Biochemist: The target is a glutaredoxin family protein from Bacillota: MKKITIYIRDNCIHCHHAKSWLTENSVNFEEKNISSNKEYLEELETQKINGVPYTIWTDDTTNTNGAILGFNPMKFKKEFT

The starting antibody Fv, numbered sequentially along each chain, is: VH: EVQLVESGGGLIQPGGSLRLSCVVSGFSIFFPDDSWIRQAPGKGLEWVSVIYDNGIIVYADSVKGRFTISRDSSQNTLYLQMNSLRAEDTAVYYCARDDVREFAWGQGTLVTVSS VL: DIQMTQSPSPLSASVGDRVTITCQASQDIDILLNWYQQKPGKAPKLLIHDASKLRAGVPSRFSGSGSGTDFTFTISSLQPEDIATYYCQQLSIYSSTFGGGTKVEIK

Folding the sequences together gives this model.
Amino acid sequence: MKKITIYIRDNCIHCHHAKSWLTENSVNFEEKNISSNKEYLEELETQKINGVPYTIWTDDTTNTNGAILGFNPMKFKKEFT
Amino acid sequence: EVQLVESGGGLIQPGGSLRLSCVVSGFSIFFPDDSWIRQAPGKGLEWVSVIYDNGIIVYADSVKGRFTISRDSSQNTLYLQMNSLRAEDTAVYYCARDDVREFAWGQGTLVTVSS
Amino acid sequence: DIQMTQSPSPLSASVGDRVTITCQASQDIDILLNWYQQKPGKAPKLLIHDASKLRAGVPSRFSGSGSGTDFTFTISSLQPEDIATYYCQQLSIYSSTFGGGTKVEIK
Repeated sequence: MKKITIYIRDNCIHCHHAKSWLTENSVNFEEKNISSNKEYLEELETQKINGVPYTIWTDDTTNTNGAILGFNPMKFKKEFT
Repeated sequence: EVQLVESGGGLIQPGGSLRLSCVVSGFSIFFPDDSWIRQAPGKGLEWVSVIYDNGIIVYADSVKGRFTISRDSSQNTLYLQMNSLRAEDTAVYYCARDDVREFAWGQGTLVTVSS
Repeated sequence: DIQMTQSPSPLSASVGDRVTITCQASQDIDILLNWYQQKPGKAPKLLIHDASKLRAGVPSRFSGSGSGTDFTFTISSLQPEDIATYYCQQLSIYSSTFGGGTKVEIK
């Protein structure tokens, strides 16, 4: 079972597309908005991630994890369906 | 703070070409969205083009095939190459940058296309 | 391109009045809409993004609401310094378009 987190910002068209894709495909996710919480911005800066949307997951079944920078429907389909 | 300065405007005949530059100063650690917006004298705002933080480029229908947006690898300079200029391209051209910390506009550069 | 129909244009009101400006998009744009203020001879200033989110430093008398195709911008109590032209801007995946603008004047 994957636990999915997506980092987003305000005024971000690709963030809206990524969230819409997840919702339309019934994928549960936690949203971290870096415009409203500087702690989330600092989390990305610490990892040297300088763009959004940024989607991370952990999979307790396979003990694996990963990340996708940006929105790519084929990558999202591969990883989350 | 982010500051944007446009340059390269001027008077040109129809069919001519101009290249606008927008120099951005100030610190930003996020990849930005950069835009050109224009305003004909006494008229409203018209969006021209955007280059998103992921490199995707979009143009208004009125300029497709004639205008080219680009940005240097440092992301400190935004360009607009304008070819096959027409009288209706006469406007003040603004650049604008949206990074996660700031959304800022330049003060504009005037392009006049007339015989 | 998505067309934005902005009304009224122009608008005349008294200091202290509640001012309401609307934008209607020709297609569903979710909440991807900005509101700008432009004073004569100046570059536009972003007031509201994502339809309703006030930019830091913008007075609380400004507000926005709406989603989908119908959007509203409100000045709760018009001040003399609010004389300007106001624009909406849609930000869809394949285009961006400004509304025609609303010039707000004090009578």

Structural biologist: The structures and binding effects, however believable, are computed rather than measured.

Biochemist: What does VL D50->A do?

Structural biologist: Computed binding goes down. The CDR-L2 aspartate only grazes target N11, and the mutant has no reliable pose, so the contacts don't explain the loss.

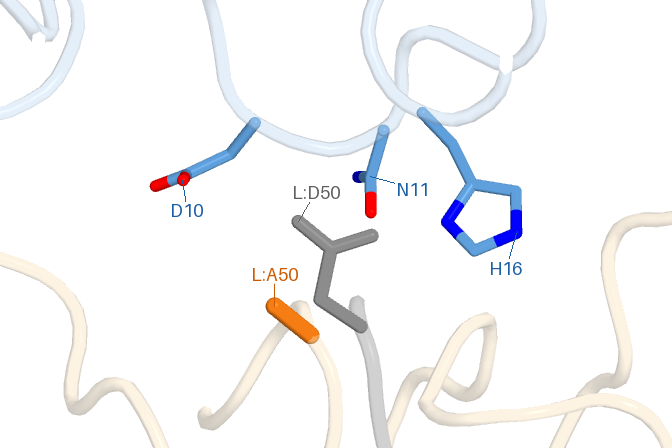
VL D50->A near target D10, N11 and H16, with the old side chain gray, the new one orange and target residues blue. The close-ups each come from a single predicted structure, whose polar contacts are dashed; only those that persist from model to model count as bonds in the text.

Biochemist: And VH F30->Y/VL L32->Y?

Structural biologist: Predicted binding drops. VH F30 nestles among target I34, L41, L44, N50 and G51, while VL L32 meets target I13 and H16. Tyrosine may be too polar for the first site or too bulky for the second, but its placement is uncertain.

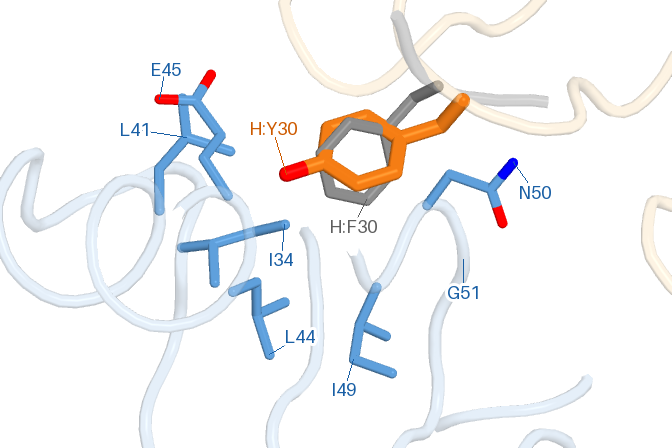
VH F30->Y among target I34, L41 and L44.

Biochemist: What about VL S92->P/I93->P, in CDR-L3?

Structural biologist: Computed binding falls. VL S92 skims target I13, and VL I93 rests against target I13 and H17. The new contacts are unclear, though consecutive prolines could distort the loop.

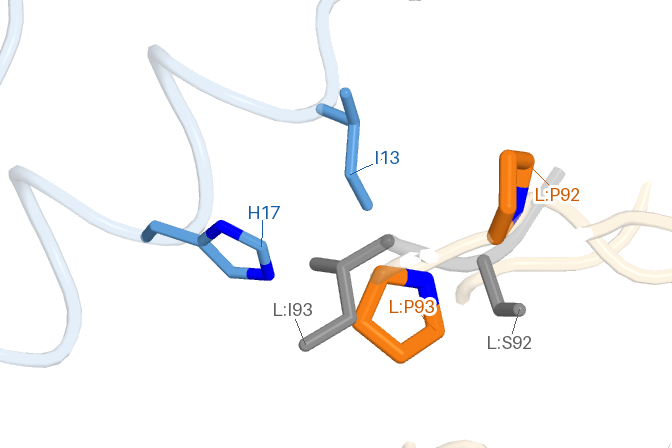
VL S92->P/I93->P beside target I13 and H17.

Biochemist: How does VL N34->F fare?

Structural biologist: It lowers predicted binding. The asparagine lightly touches target N11. A large ring may suit that polar spot poorly, but there is no dependable structure to confirm it.

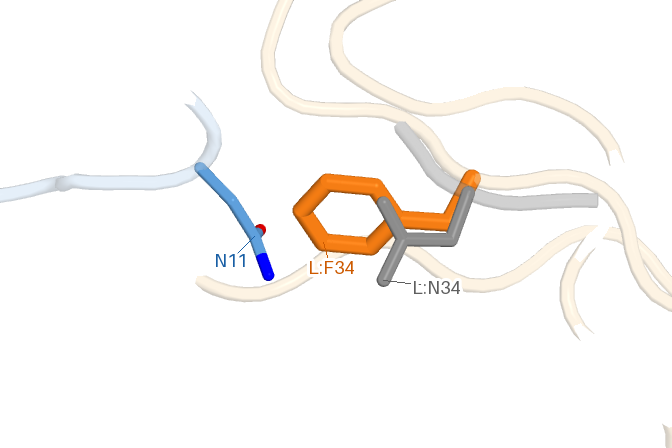
VL N34->F near target N11.

Biochemist: And VL K53->M/S92->F?

Structural biologist: Computed binding is about level, so the starting sequence remains the working design. VL K53 has no persistent contact and VL S92 only a marginal one, which may explain the tolerance. Neither replacement can be placed reliably.

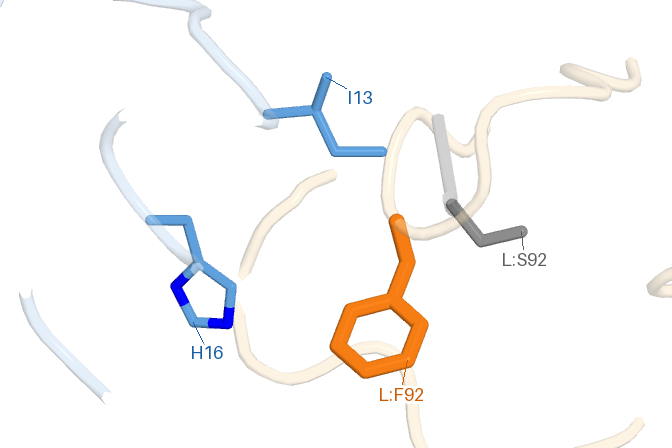
VL S92->F near target I13 and H16.

Biochemist: What happens with VH F30->L/VL I93->K?

Structural biologist: Modelled binding goes down. The pose is uncertain, but leucine may underfill the phenylalanine's site, or lysine's charge may be unwelcome beside target I13.

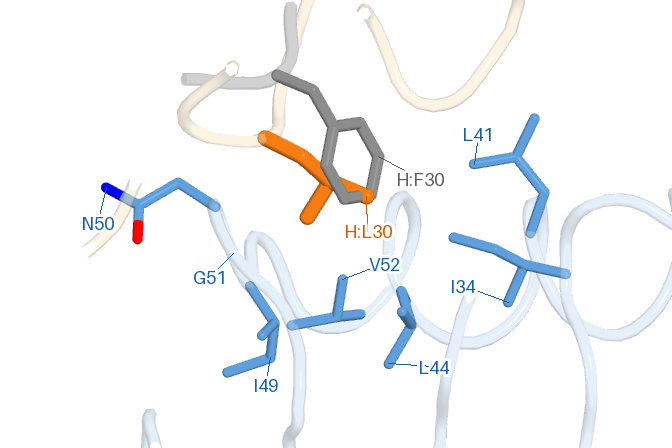
VH F30->L among target I34, L41, L44 and V52.

Biochemist: And VH F31->I/D33->S, in CDR-H1?

Structural biologist: Computed binding hardly moves, and the pair isn't kept. Isoleucine preserves the packing and the backbone hydrogen bond with target N50. Serine gives up a salt bridge to target R9, but VH D53 forms one, perhaps compensating.

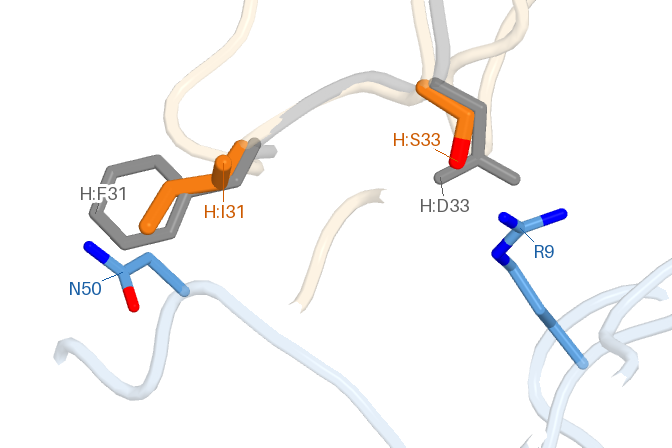
VH F31->I/D33->S beside target R9 and N50.

Biochemist: What of VH F30->L/VL I93->V?

Structural biologist: Predicted binding declines. Both substitutions shrink hydrophobic side chains that touch the target, and no clear pose emerges. Every mutant replacing VH F30 has lost ground, though always with another substitution present.

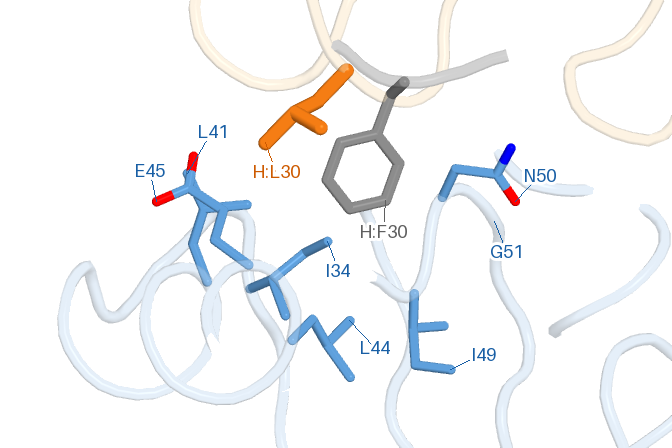
VH F30->L near target I34, L41, L44 and E45.

Biochemist: How about VH Y52->R/D53->L, in CDR-H2?

Structural biologist: Computed binding goes down. The tyrosine lies against target I13 and H14, and the aspartate brushes target R9, H14 and V52. Making the loop more positive near that arginine may be unfavorable, though the new arrangement is unresolved.

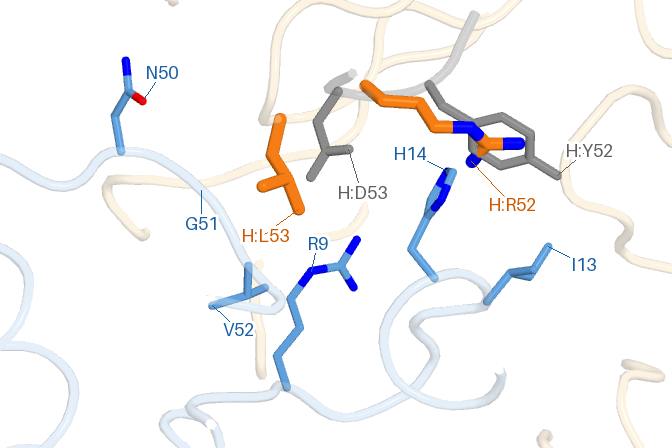
VH Y52->R/D53->L with target R9, I13, H14 and V52.

Biochemist: And VH N54->F/VL I93->L?

Structural biologist: Computed binding goes up, and this becomes the working design. Where asparagine hardly reached target H14, phenylalanine covers target G51, V52, P53, L69 and G70, a largely nonpolar patch suited to a ring. The leucine keeps target I13 and H17 and adds H14. Elsewhere, VL N34 gains a hydrogen bond to target N11, while VL K53 approaches the similarly charged target K19. Either substitution could be responsible for the gain.

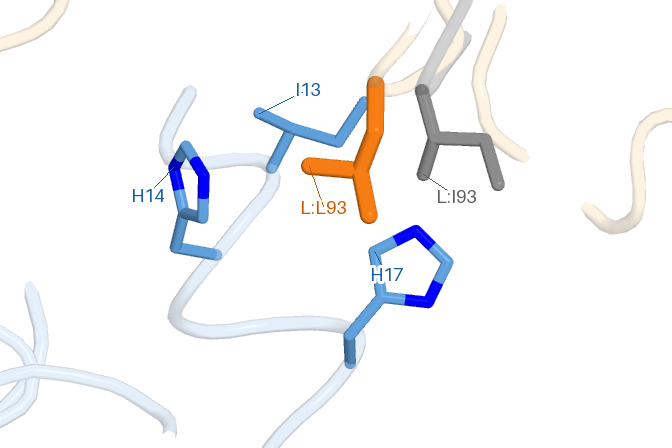
VL I93->L against target I13, H14 and H17.

Biochemist: What does VH Y52->N/VL L32->N do?

Structural biologist: Predicted binding falls sharply. Both original residues contact target I13, so smaller polar side chains might leave it poorly covered, but the mutant's pose is unreliable.

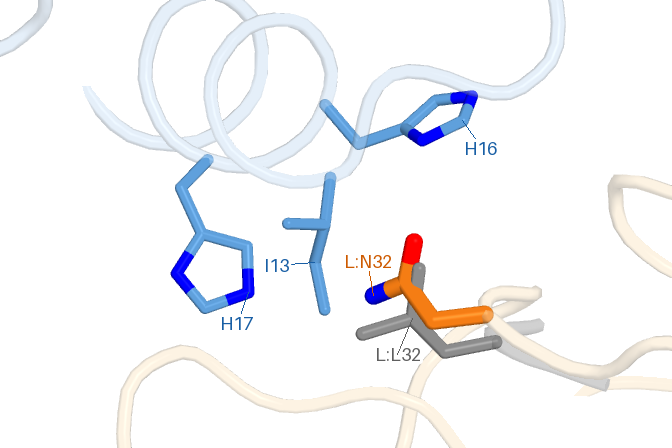
VL L32->N near target I13, H16 and H17.

Biochemist: And VL N34->D/L93->F?

Structural biologist: There is a large drop in computed binding, with no trustworthy pose. Aspartate puts a charge on the hydrogen-bond partner of target N11, next to the target's acidic D10. Phenylalanine may crowd the target helix where leucine fits.

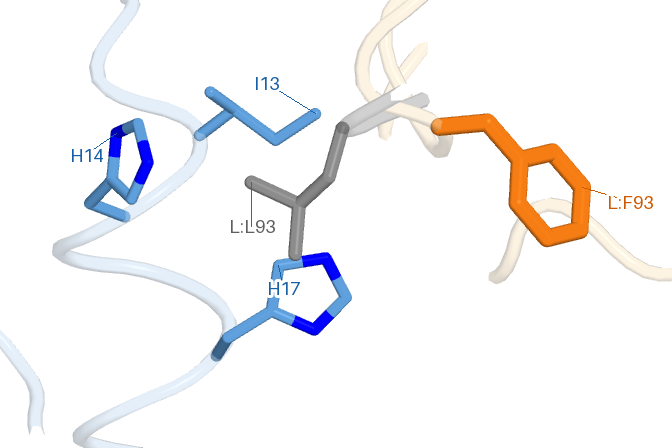
VL L93->F, laid onto the earlier design's pose, beside target I13, H14 and H17.

Biochemist: How does VH Y52->H/I56->E fare?

Structural biologist: Computed binding rises substantially, and both substitutions join the working design. Glutamate hydrogen-bonds to target H14, which isoleucine only grazed, while histidine trades tyrosine's packing for a light touch on target I13. VH F54 now reaches target H14, VL D30 meets target H16, and VL L91 replaces VL L32 against target I13. A polar partner for target H14 plausibly helps, but the two effects aren't separated.

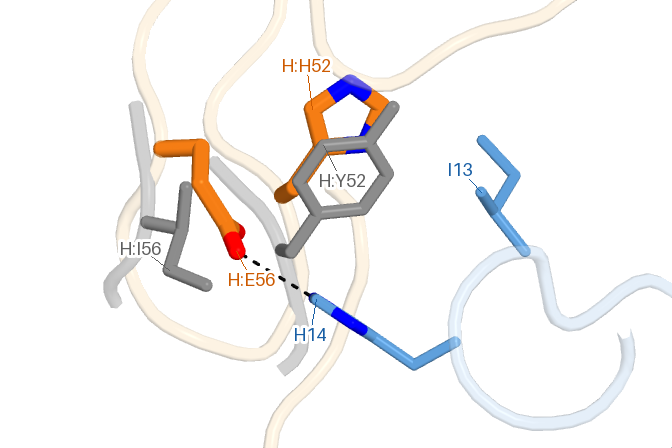
VH Y52->H/I56->E beside target I13 and H14.

Biochemist: What about VL L32->N alone?

Structural biologist: Modelled binding goes down steeply. Leucine's packing against target H16 appears important in this design, although where the asparagine sits is uncertain.

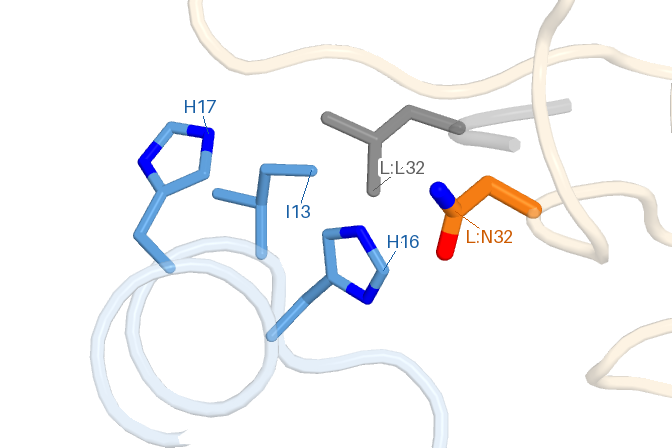
VL L32->N with target I13, H16 and H17.

Biochemist: And VL L93->V?

Structural biologist: Computed binding is much lower. Leucine presses against target I13 and H14, whereas the shorter valine scarcely reaches target I13 and H17. VL N34 and H49 lose hydrogen bonds to target N11, and VL L91 leaves target I13. Near target D10, VL K53 gains a salt bridge but VL D50 brings a like charge. Leucine's reach may help seat VL.

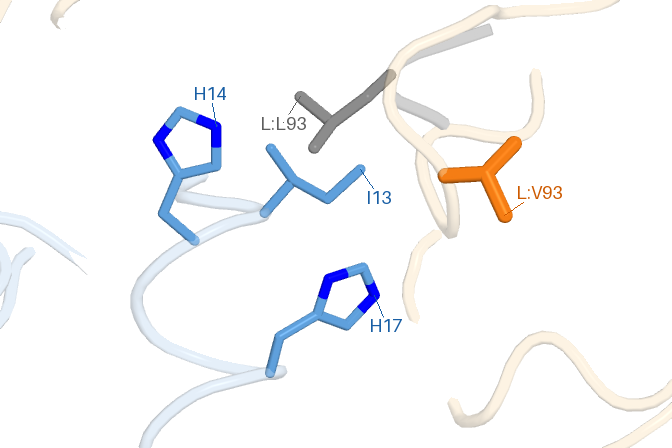
VL L93->V beside target I13, H14 and H17.

Biochemist: What happens with VH R101->I, in CDR-H3?

Structural biologist: Predicted binding drops heavily. Arginine's salt bridge to target E45 disappears, and isoleucine finds no lasting contact. VH F30 also loses target E45, and VH D33 and D53 lose their bridges to target R9, so the disruption seems to spread despite some new contacts.

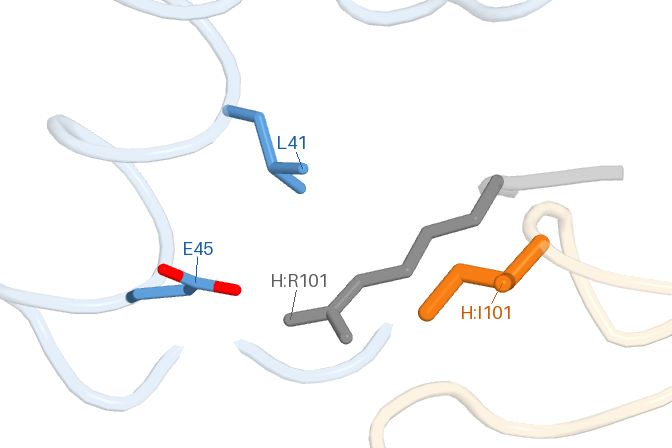
VH R101->I near target L41 and E45.

Biochemist: And VH P32->G?

Structural biologist: Computed binding goes up markedly, making this the working design. Proline has no stable contact and glycine merely brushes target R9, so the effect is probably indirect, perhaps through a more flexible CDR-H1. VH D53 gains contact with target G51 and a hydrogen bond to the backbone of target V52. VH H52 settles against target H14, which loses its packing with VH F54 and its hydrogen bond with VH E56.

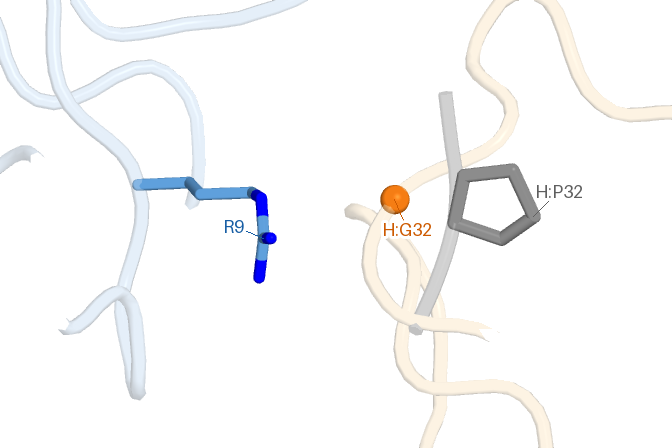
VH P32->G near target R9.

Biochemist: What does VL L32->N/Y94->T do?

Structural biologist: Computed binding stays about the same, and the working design stands. Like leucine, asparagine lies against target I13 and H16, and it also hydrogen-bonds to that histidine. Neither residue at VL 94 holds a contact. The earlier penalty for VL L32->N thus seems to depend on context, possibly on VH G32 or VL T94.

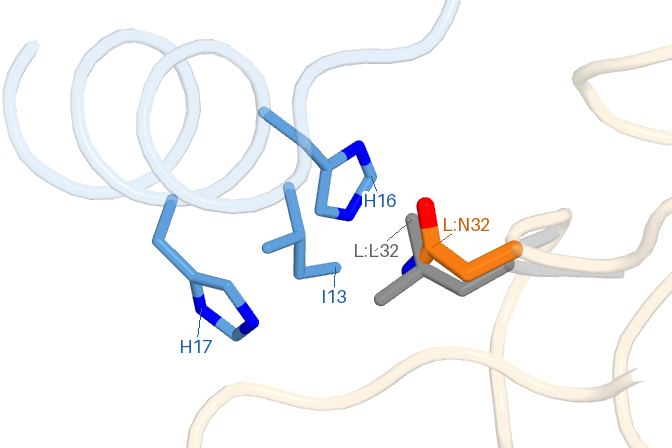
VL L32->N against target I13, H16 and H17.

Biochemist: Which design comes out best overall?

Structural biologist: The one carrying VH P32->G/Y52->H/N54->F/I56->E and VL I93->L. Its computed binding is far above the start's, and its interface is confidently predicted: VH: EVQLVESGGGLIQPGGSLRLSCVVSGFSIFFGDDSWIRQAPGKGLEWVSVIHDFGEIVYADSVKGRFTISRDSSQNTLYLQMNSLRAEDTAVYYCARDDVREFAWGQGTLVTVSS VL: DIQMTQSPSPLSASVGDRVTITCQASQDIDILLNWYQQKPGKAPKLLIHDASKLRAGVPSRFSGSGSGTDFTFTISSLQPEDIATYYCQQLSLYSSTFGGGTKVEIK

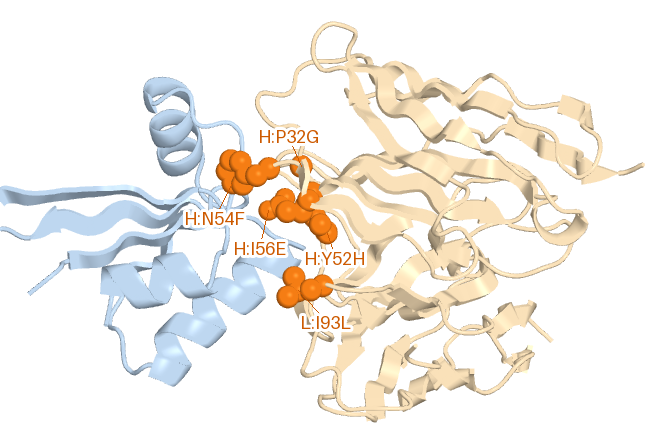
The whole final complex, with the target pale blue, the binder pale orange and side chains that differ from the start as orange spheres.

Biochemist: So what does this target want from a binder?

Structural biologist: The predictions favor nonpolar cover: phenylalanine at VH 30 against target I34, L41 and L44, phenylalanine at VH 54 over target V52 and L69, and leucine at VL 93 along the helix bearing target H14 and H17. Leucine at VL 32 is the more dependable partner for target H16.

They also favor acidic side chains at VH 33 and 53 near target R9, hydrogen-bond partners at VH 98 and VL 34 for target N11, and VH H52 with E56 beside target H14. Much of this rests on paired substitutions or contacts alone. Single substitutions support both VL leucines, glycine at VH 32 and arginine at VH 101, although the arginine's salt bridge isn't evident in the final model.

They argue against shortening VL 93 or putting a ring at VL 34 and, less directly, against replacing VH F30, adding prolines to CDR-L3 or bringing positive charge near target R9.